Target, a DUF4325 domain-containing protein from Pseudomonadota: MKTIYIKDFSKYPGPRYESLGENSGEKFRDSFLIPAIMDNDLVCVDFDGVFGYGSSFLEEAFGGLVRKGISRNKIESLKKNLKSKDPSLTAEVVSYINDALRRI

Starting binder, a 121-residue nanobody: QVQLVESGGGMVQPGGSLRLSCAASGFTLSTDFSSWVRRAPGKGPEWVSTISTYPGGTSYAESVEGRFTISRDNAKNTLYLQMNSLKPEDTALYYCAKIVESRDYNDKIYWGQGTQVTVSS

The site consisted mostly of target loops. Target F51 lay against the binder's framework residues V37, P45, W47 and W111. CDR3 reached target R16, Y17 and the helical residues L20, S55 and S56, while CDR2 met target K85 and S88. Numbering is sequential along each chain and follows no antibody scheme. All structures and binding outcomes described here were computed, not measured.

## Candidate 1: F33M

F33M, when placed in the starting design, shifted predicted binding favorably. In CDR1, F33 had rested against target G52, Y53 and L89, and methionine kept the contacts with Y53 and L89. Its flexible side chain may have fitted this hydrophobic spot more easily than a rigid ring. The change was carried forward.

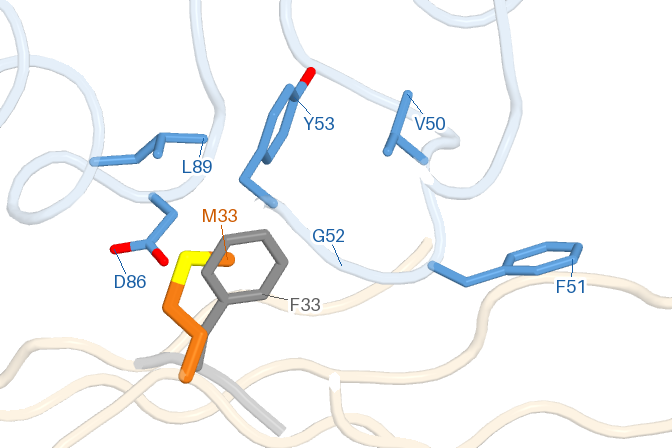
F33M near target G52, Y53 and L89, with the old side chain in gray, the new one in orange and target residues in blue. Only one of the repeated predictions is pictured each time, with dashes for its possible hydrogen bonds; the text counts only contacts that most of the models share.

## Candidate 2: N106D

The predicted consequence of N106D was greatly weakened binding. N106, in CDR3, had lain against target L20, but the variant could not be placed on the target with confidence. Aspartate is nearly the same shape as asparagine, so a negative charge beside leucine was a plausible cause. N106 stayed.

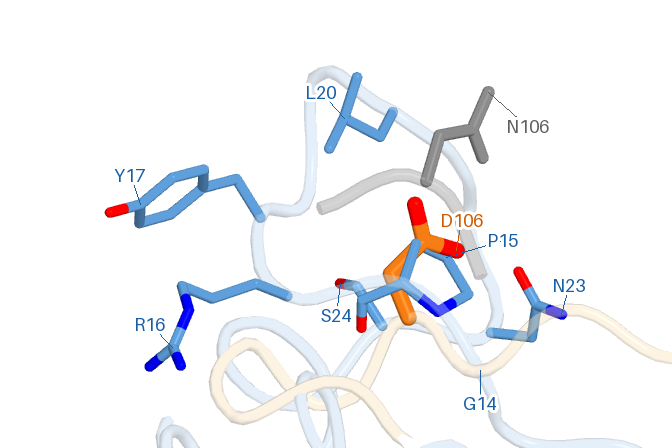
N106D, laid onto the earlier design's pose, near target P15, R16 and L20.

## Candidate 3: S52Y

For S52Y, the computed result was a large loss relative to the best design so far. S52, in CDR2, had formed a hydrogen bond with target S88. Tyrosine gave no reliable binding arrangement, perhaps because its ring needed more room and carried the hydroxyl too far out. The change was dropped.

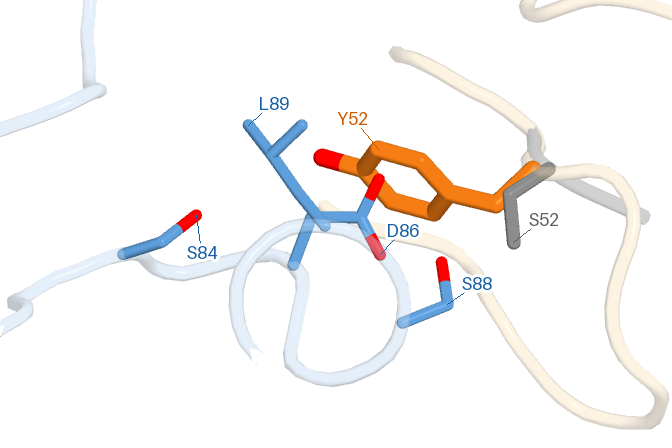
S52Y, superimposed on the earlier pose, with target D86, S88 and L89.

## Candidate 4: D107T

The predicted outcome for D107T, compared with the best design so far, was a large loss. In CDR3, D107 had nestled against target G14 and G54 and hydrogen-bonded to the backbone of S55 and S56 and the side chain of S56. These serines begin a helix, where exposed backbone NH groups generally welcome a carboxylate. Neutral, branched threonine may have been a poor substitute, although its placement was too uncertain to tell. D107 was kept.

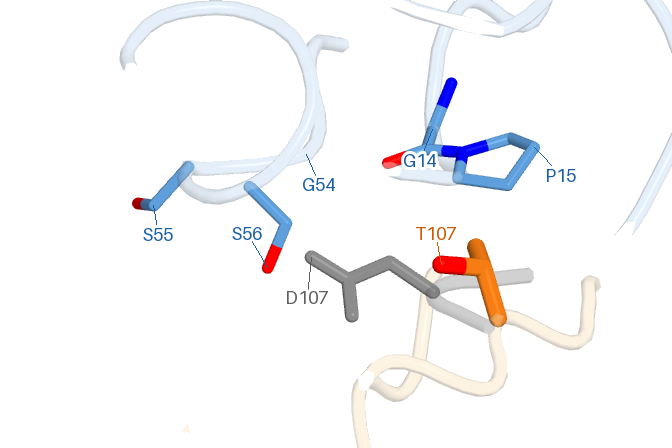
D107T beside target G14, G54, S55 and S56.

## Candidate 5: M33T and S59D

Taking on M33T and S59D together was predicted to cost the binder much of its affinity. M33 had touched target Y53 and L89, and S59, in CDR2, had touched target K85. No dependable pose emerged for the pair. Threonine offered less hydrophobic reach and aspartate added a charge, but their effects could not be separated. Neither was retained.

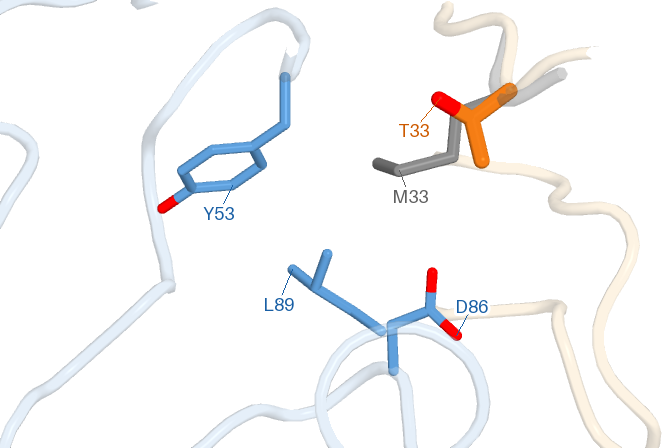
M33T, laid onto the earlier pose, near target Y53, D86 and L89.

## Candidate 6: G57A and N106D

Under G57A and N106D, modelled affinity fell steeply. G57, in CDR2, had only grazed target D86, while N106 had contacted target L20. The new contacts could not be established. N106D had done badly alone and could account for this result, leaving the effect of the alanine unknown. Both changes were set aside.

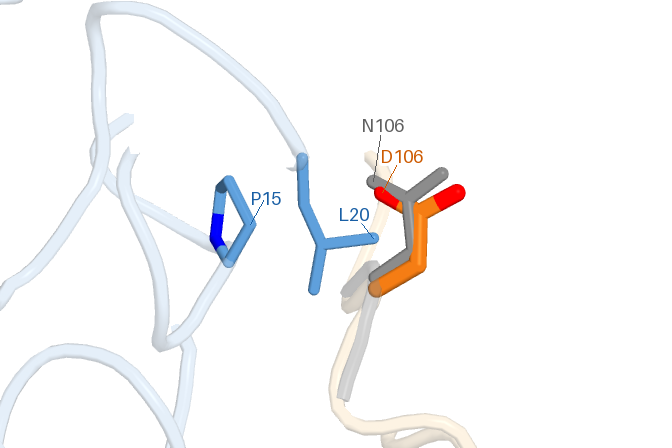
N106D alongside target P15 and L20.

## Candidate 7: S59E

S59E, introduced into the best design so far, shifted predicted binding sharply for the worse. Because S59 had lain against target K85, glutamate might have supplied a salt bridge, yet the variant found no convincing pose. Both candidates with an acid here fared badly, suggesting that a nearby lysine was not reason enough to add one. S59 remained.

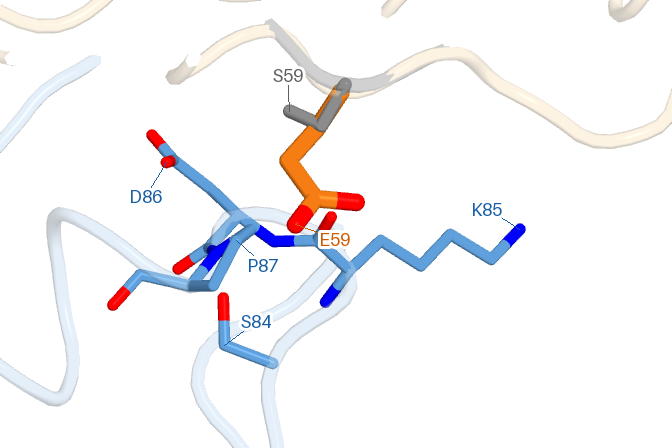
S59E, overlaid on the earlier pose, near target K85, D86 and P87.

## Candidate 8: D107W

The consequence of D107W was much weaker predicted binding. Aspartate had fitted closely against target G14 and G54 while bonding to S55 and S56, whereas the tryptophan variant had no well-defined position. The bulky indole probably could neither fit there nor replace the carboxylate's hydrogen bonds. It was discarded.

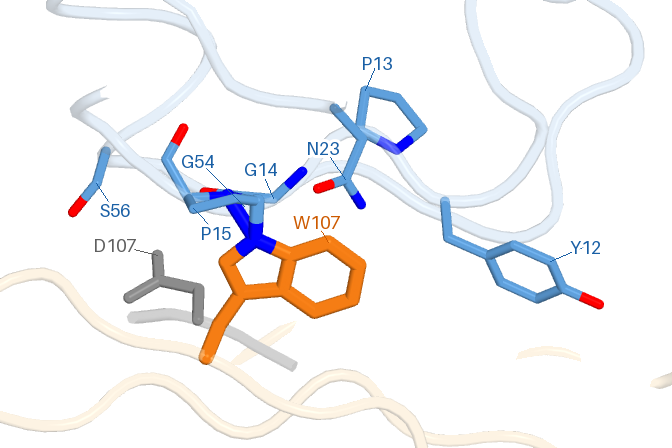
D107W among target Y12, G14, G54 and S56.

## Candidate 9: T50S

For T50S, computed binding showed a gain over the best design so far. T50, in CDR2, had made no consistent contact with the target. Serine just brushed target V50, and binder M33 gained a contact with target G52. Removing a methyl group may have let the neighboring surfaces settle together. T50S joined F33M.

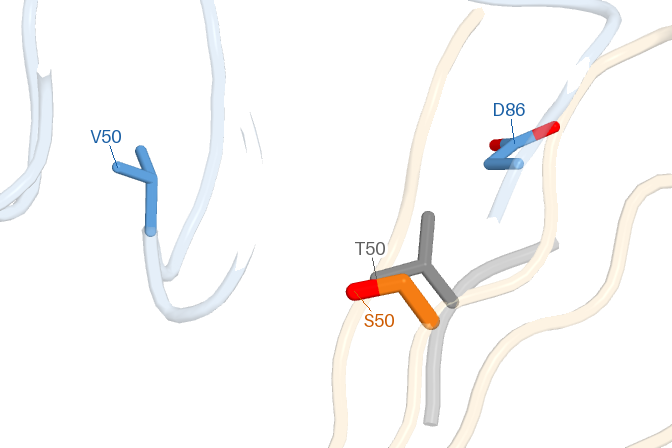
T50S near target V50 and D86.

## Candidate 10: D104Y

Against the best design so far, the predicted outcome for D104Y was a heavy loss. D104, in CDR3, had made only glancing contact with target L20, and the tyrosine variant could not be positioned reliably. So slight a contact did not explain the loss, though aspartate may have helped shape the loop. D104 stayed.

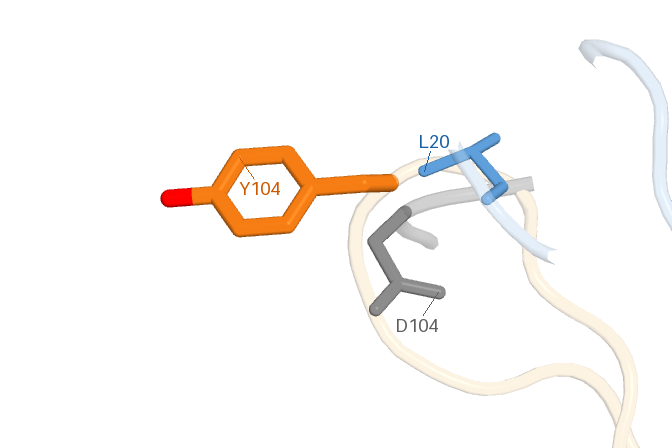
D104Y next to target L20.

## Candidate 11: N106Q

Giving the binder N106Q brought a large loss of modelled binding. Asparagine's contact with target L20 gave way to an uncertain pose. Glutamine keeps the neutral amide but adds a methylene, suggesting that length mattered here as well as charge. The change was not kept.

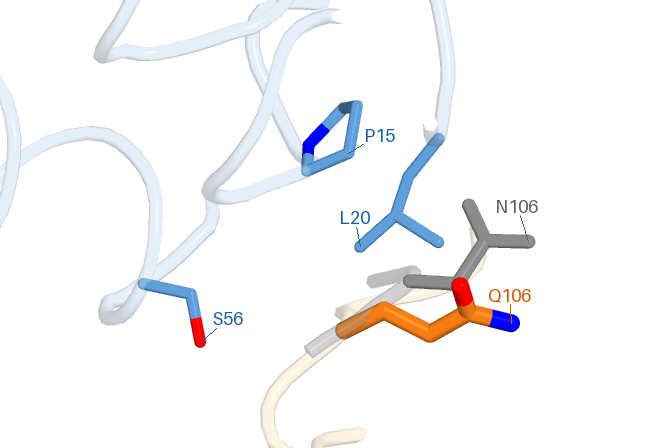
N106Q with target P15, L20 and S56.

## Candidate 12: N106E

Under N106E, predicted affinity dropped sharply. Again, no trustworthy arrangement replaced the contact with target L20. Glutamate combines glutamine's length with aspartate's charge, so all three substitutions were consistent with a need for a short, neutral side chain. N106 was retained.

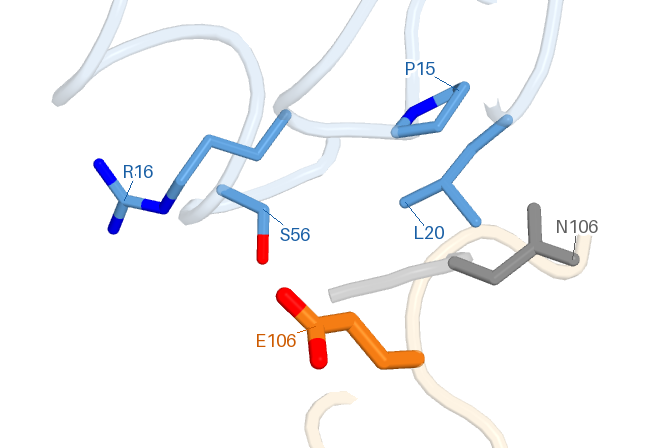
N106E, laid onto the earlier pose, near target P15, R16, L20 and S56.

## Candidate 13: S35R and Y105F

S35R and Y105F, placed together in the best design so far, shifted predicted binding favorably. In CDR1, S35 had touched target F51 and hydrogen-bonded to its backbone. Arginine kept that bond, leaned on target G52 instead and formed a salt bridge with target D86. In CDR3, F105 preserved tyrosine's contacts with target R16 and Y17, including a backbone-to-backbone hydrogen bond with R16.

The binder also moved. Its P45 gained contacts with target K11, G49 and V50, while M33 lost target G52 and Y53, and W47 lost target G49. The salt bridge was an appealing explanation for the gain, but this candidate alone could not assign the credit. Both changes were carried forward.

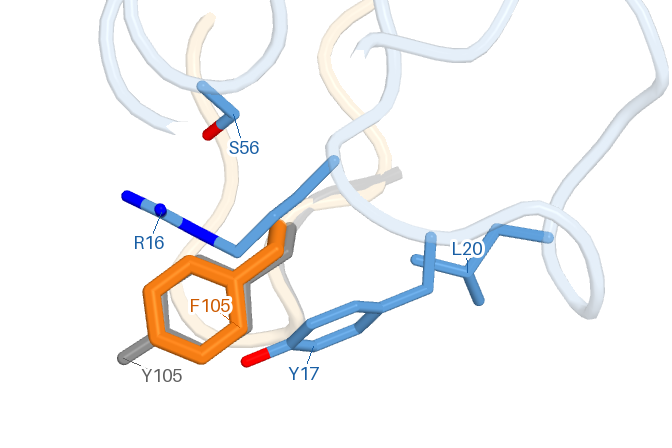
Y105F beside target R16, Y17, L20 and S56.

## Candidate 14: D107S

The computed consequence of D107S was severely weakened binding. Serine still touched target G14 and G54 and hydrogen-bonded to S55 and S56, but it no longer packed against S56, and binder F105 lost target Y17. New hydrogen bonds appeared, including ones from binder E101 to the target S55 backbone and from the F105 backbone to target S56.

The contacts alone did not explain so large a drop. Serine, threonine and tryptophan all lack aspartate's negative charge, which suggested that the charge itself mattered at the start of the target helix. D107 stayed.

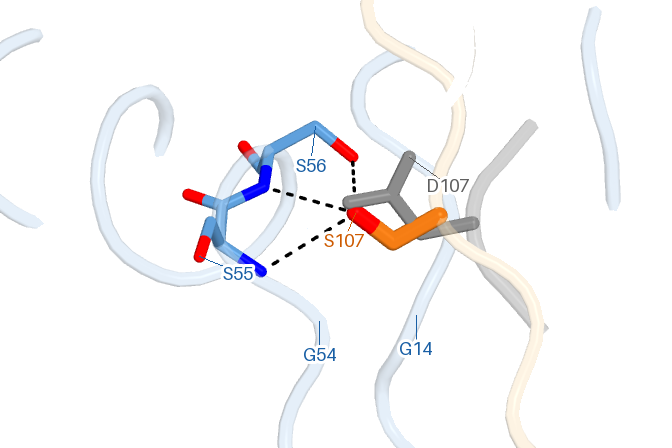
D107S with target G14, G54, S55 and S56.

## Candidate 15: F105N

For F105N, predicted binding was roughly on a par with the best design so far. Asparagine kept the backbone hydrogen bond with target R16 and the packing against R16 and Y17, and it added a hydrogen bond to R16. An aromatic ring thus appeared dispensable, perhaps because the backbone did much of the work. With no clear gain, F105 remained.

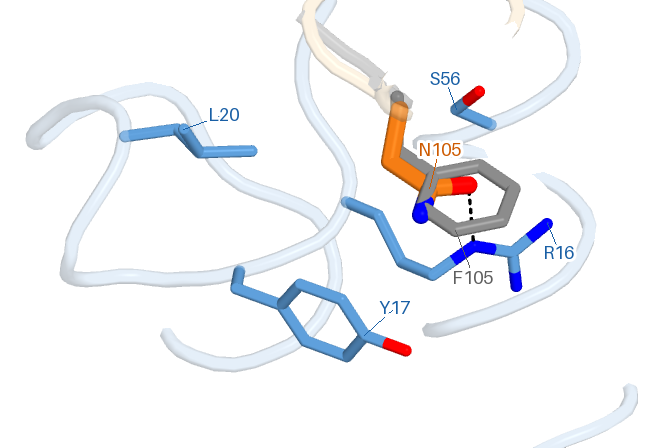
F105N near target R16, Y17 and L20.

## Candidate 16: R35S

The predicted outcome for R35S, compared with the best design so far, was a loss. Serine kept the hydrogen bond to the target F51 backbone but gave up the salt bridge with D86. The binder shifted again: M33 regained target Y53 and W47 touched target G49 and F51, while P45 lost target K11, G49 and V50. Because F105 was unchanged, this comparison isolated a benefit from R35, probably through its salt bridge and the pose it supported. R35 was kept.

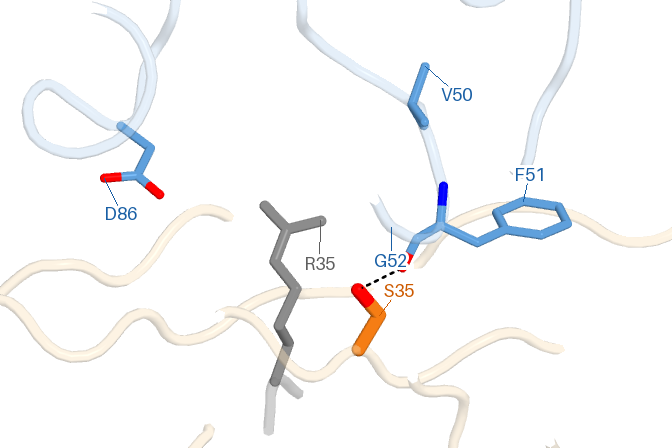
R35S among target V50, F51, G52 and D86.

## The best design and the target's preferences

The best design overall was candidate 13, carrying F33M, S35R, T50S and Y105F: QVQLVESGGGMVQPGGSLRLSCAASGFTLSTDMSRWVRRAPGKGPEWVSSISTYPGGTSYAESVEGRFTISRDNAKNTLYLQMNSLKPEDTALYYCAKIVESRDFNDKIYWGQGTQVTVSS

Its predicted binding was far better than that of the starting design, and its interface was modelled with moderate confidence.

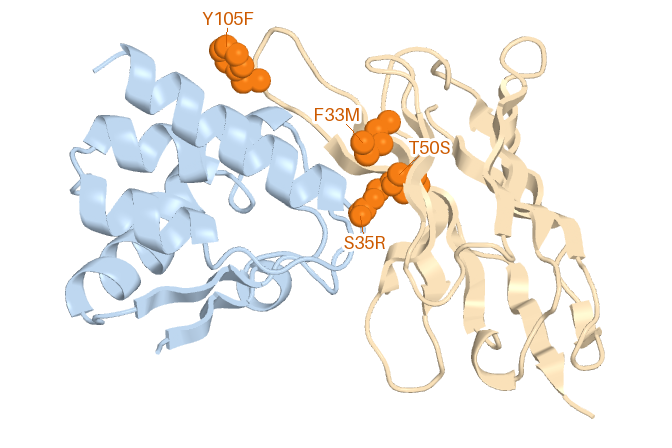
The whole final complex, with the target in pale blue, the binder in pale orange and side chains that differ from the start as orange spheres.

The predictions favored a binder that surrounded target F51 with hydrophobic side chains, here V37, P45, Y95, I109 and W111, and reached target D86 with a long, positive arginine at position 35. In CDR3, they favored aspartate at 107 against target S55 and S56, and short, neutral asparagine at 106 beside target L20. Binder position 105 accepted phenylalanine or asparagine, both of which kept the backbone bond to target R16. Methionine at 33 and serine at 50 each helped when introduced, though neither was a main contact in the final pose.

The changes to avoid, according to the predictions, were replacing binder D107 or N106, even conservatively, putting bulky tyrosine at 52 or 104, and placing glutamate at 59.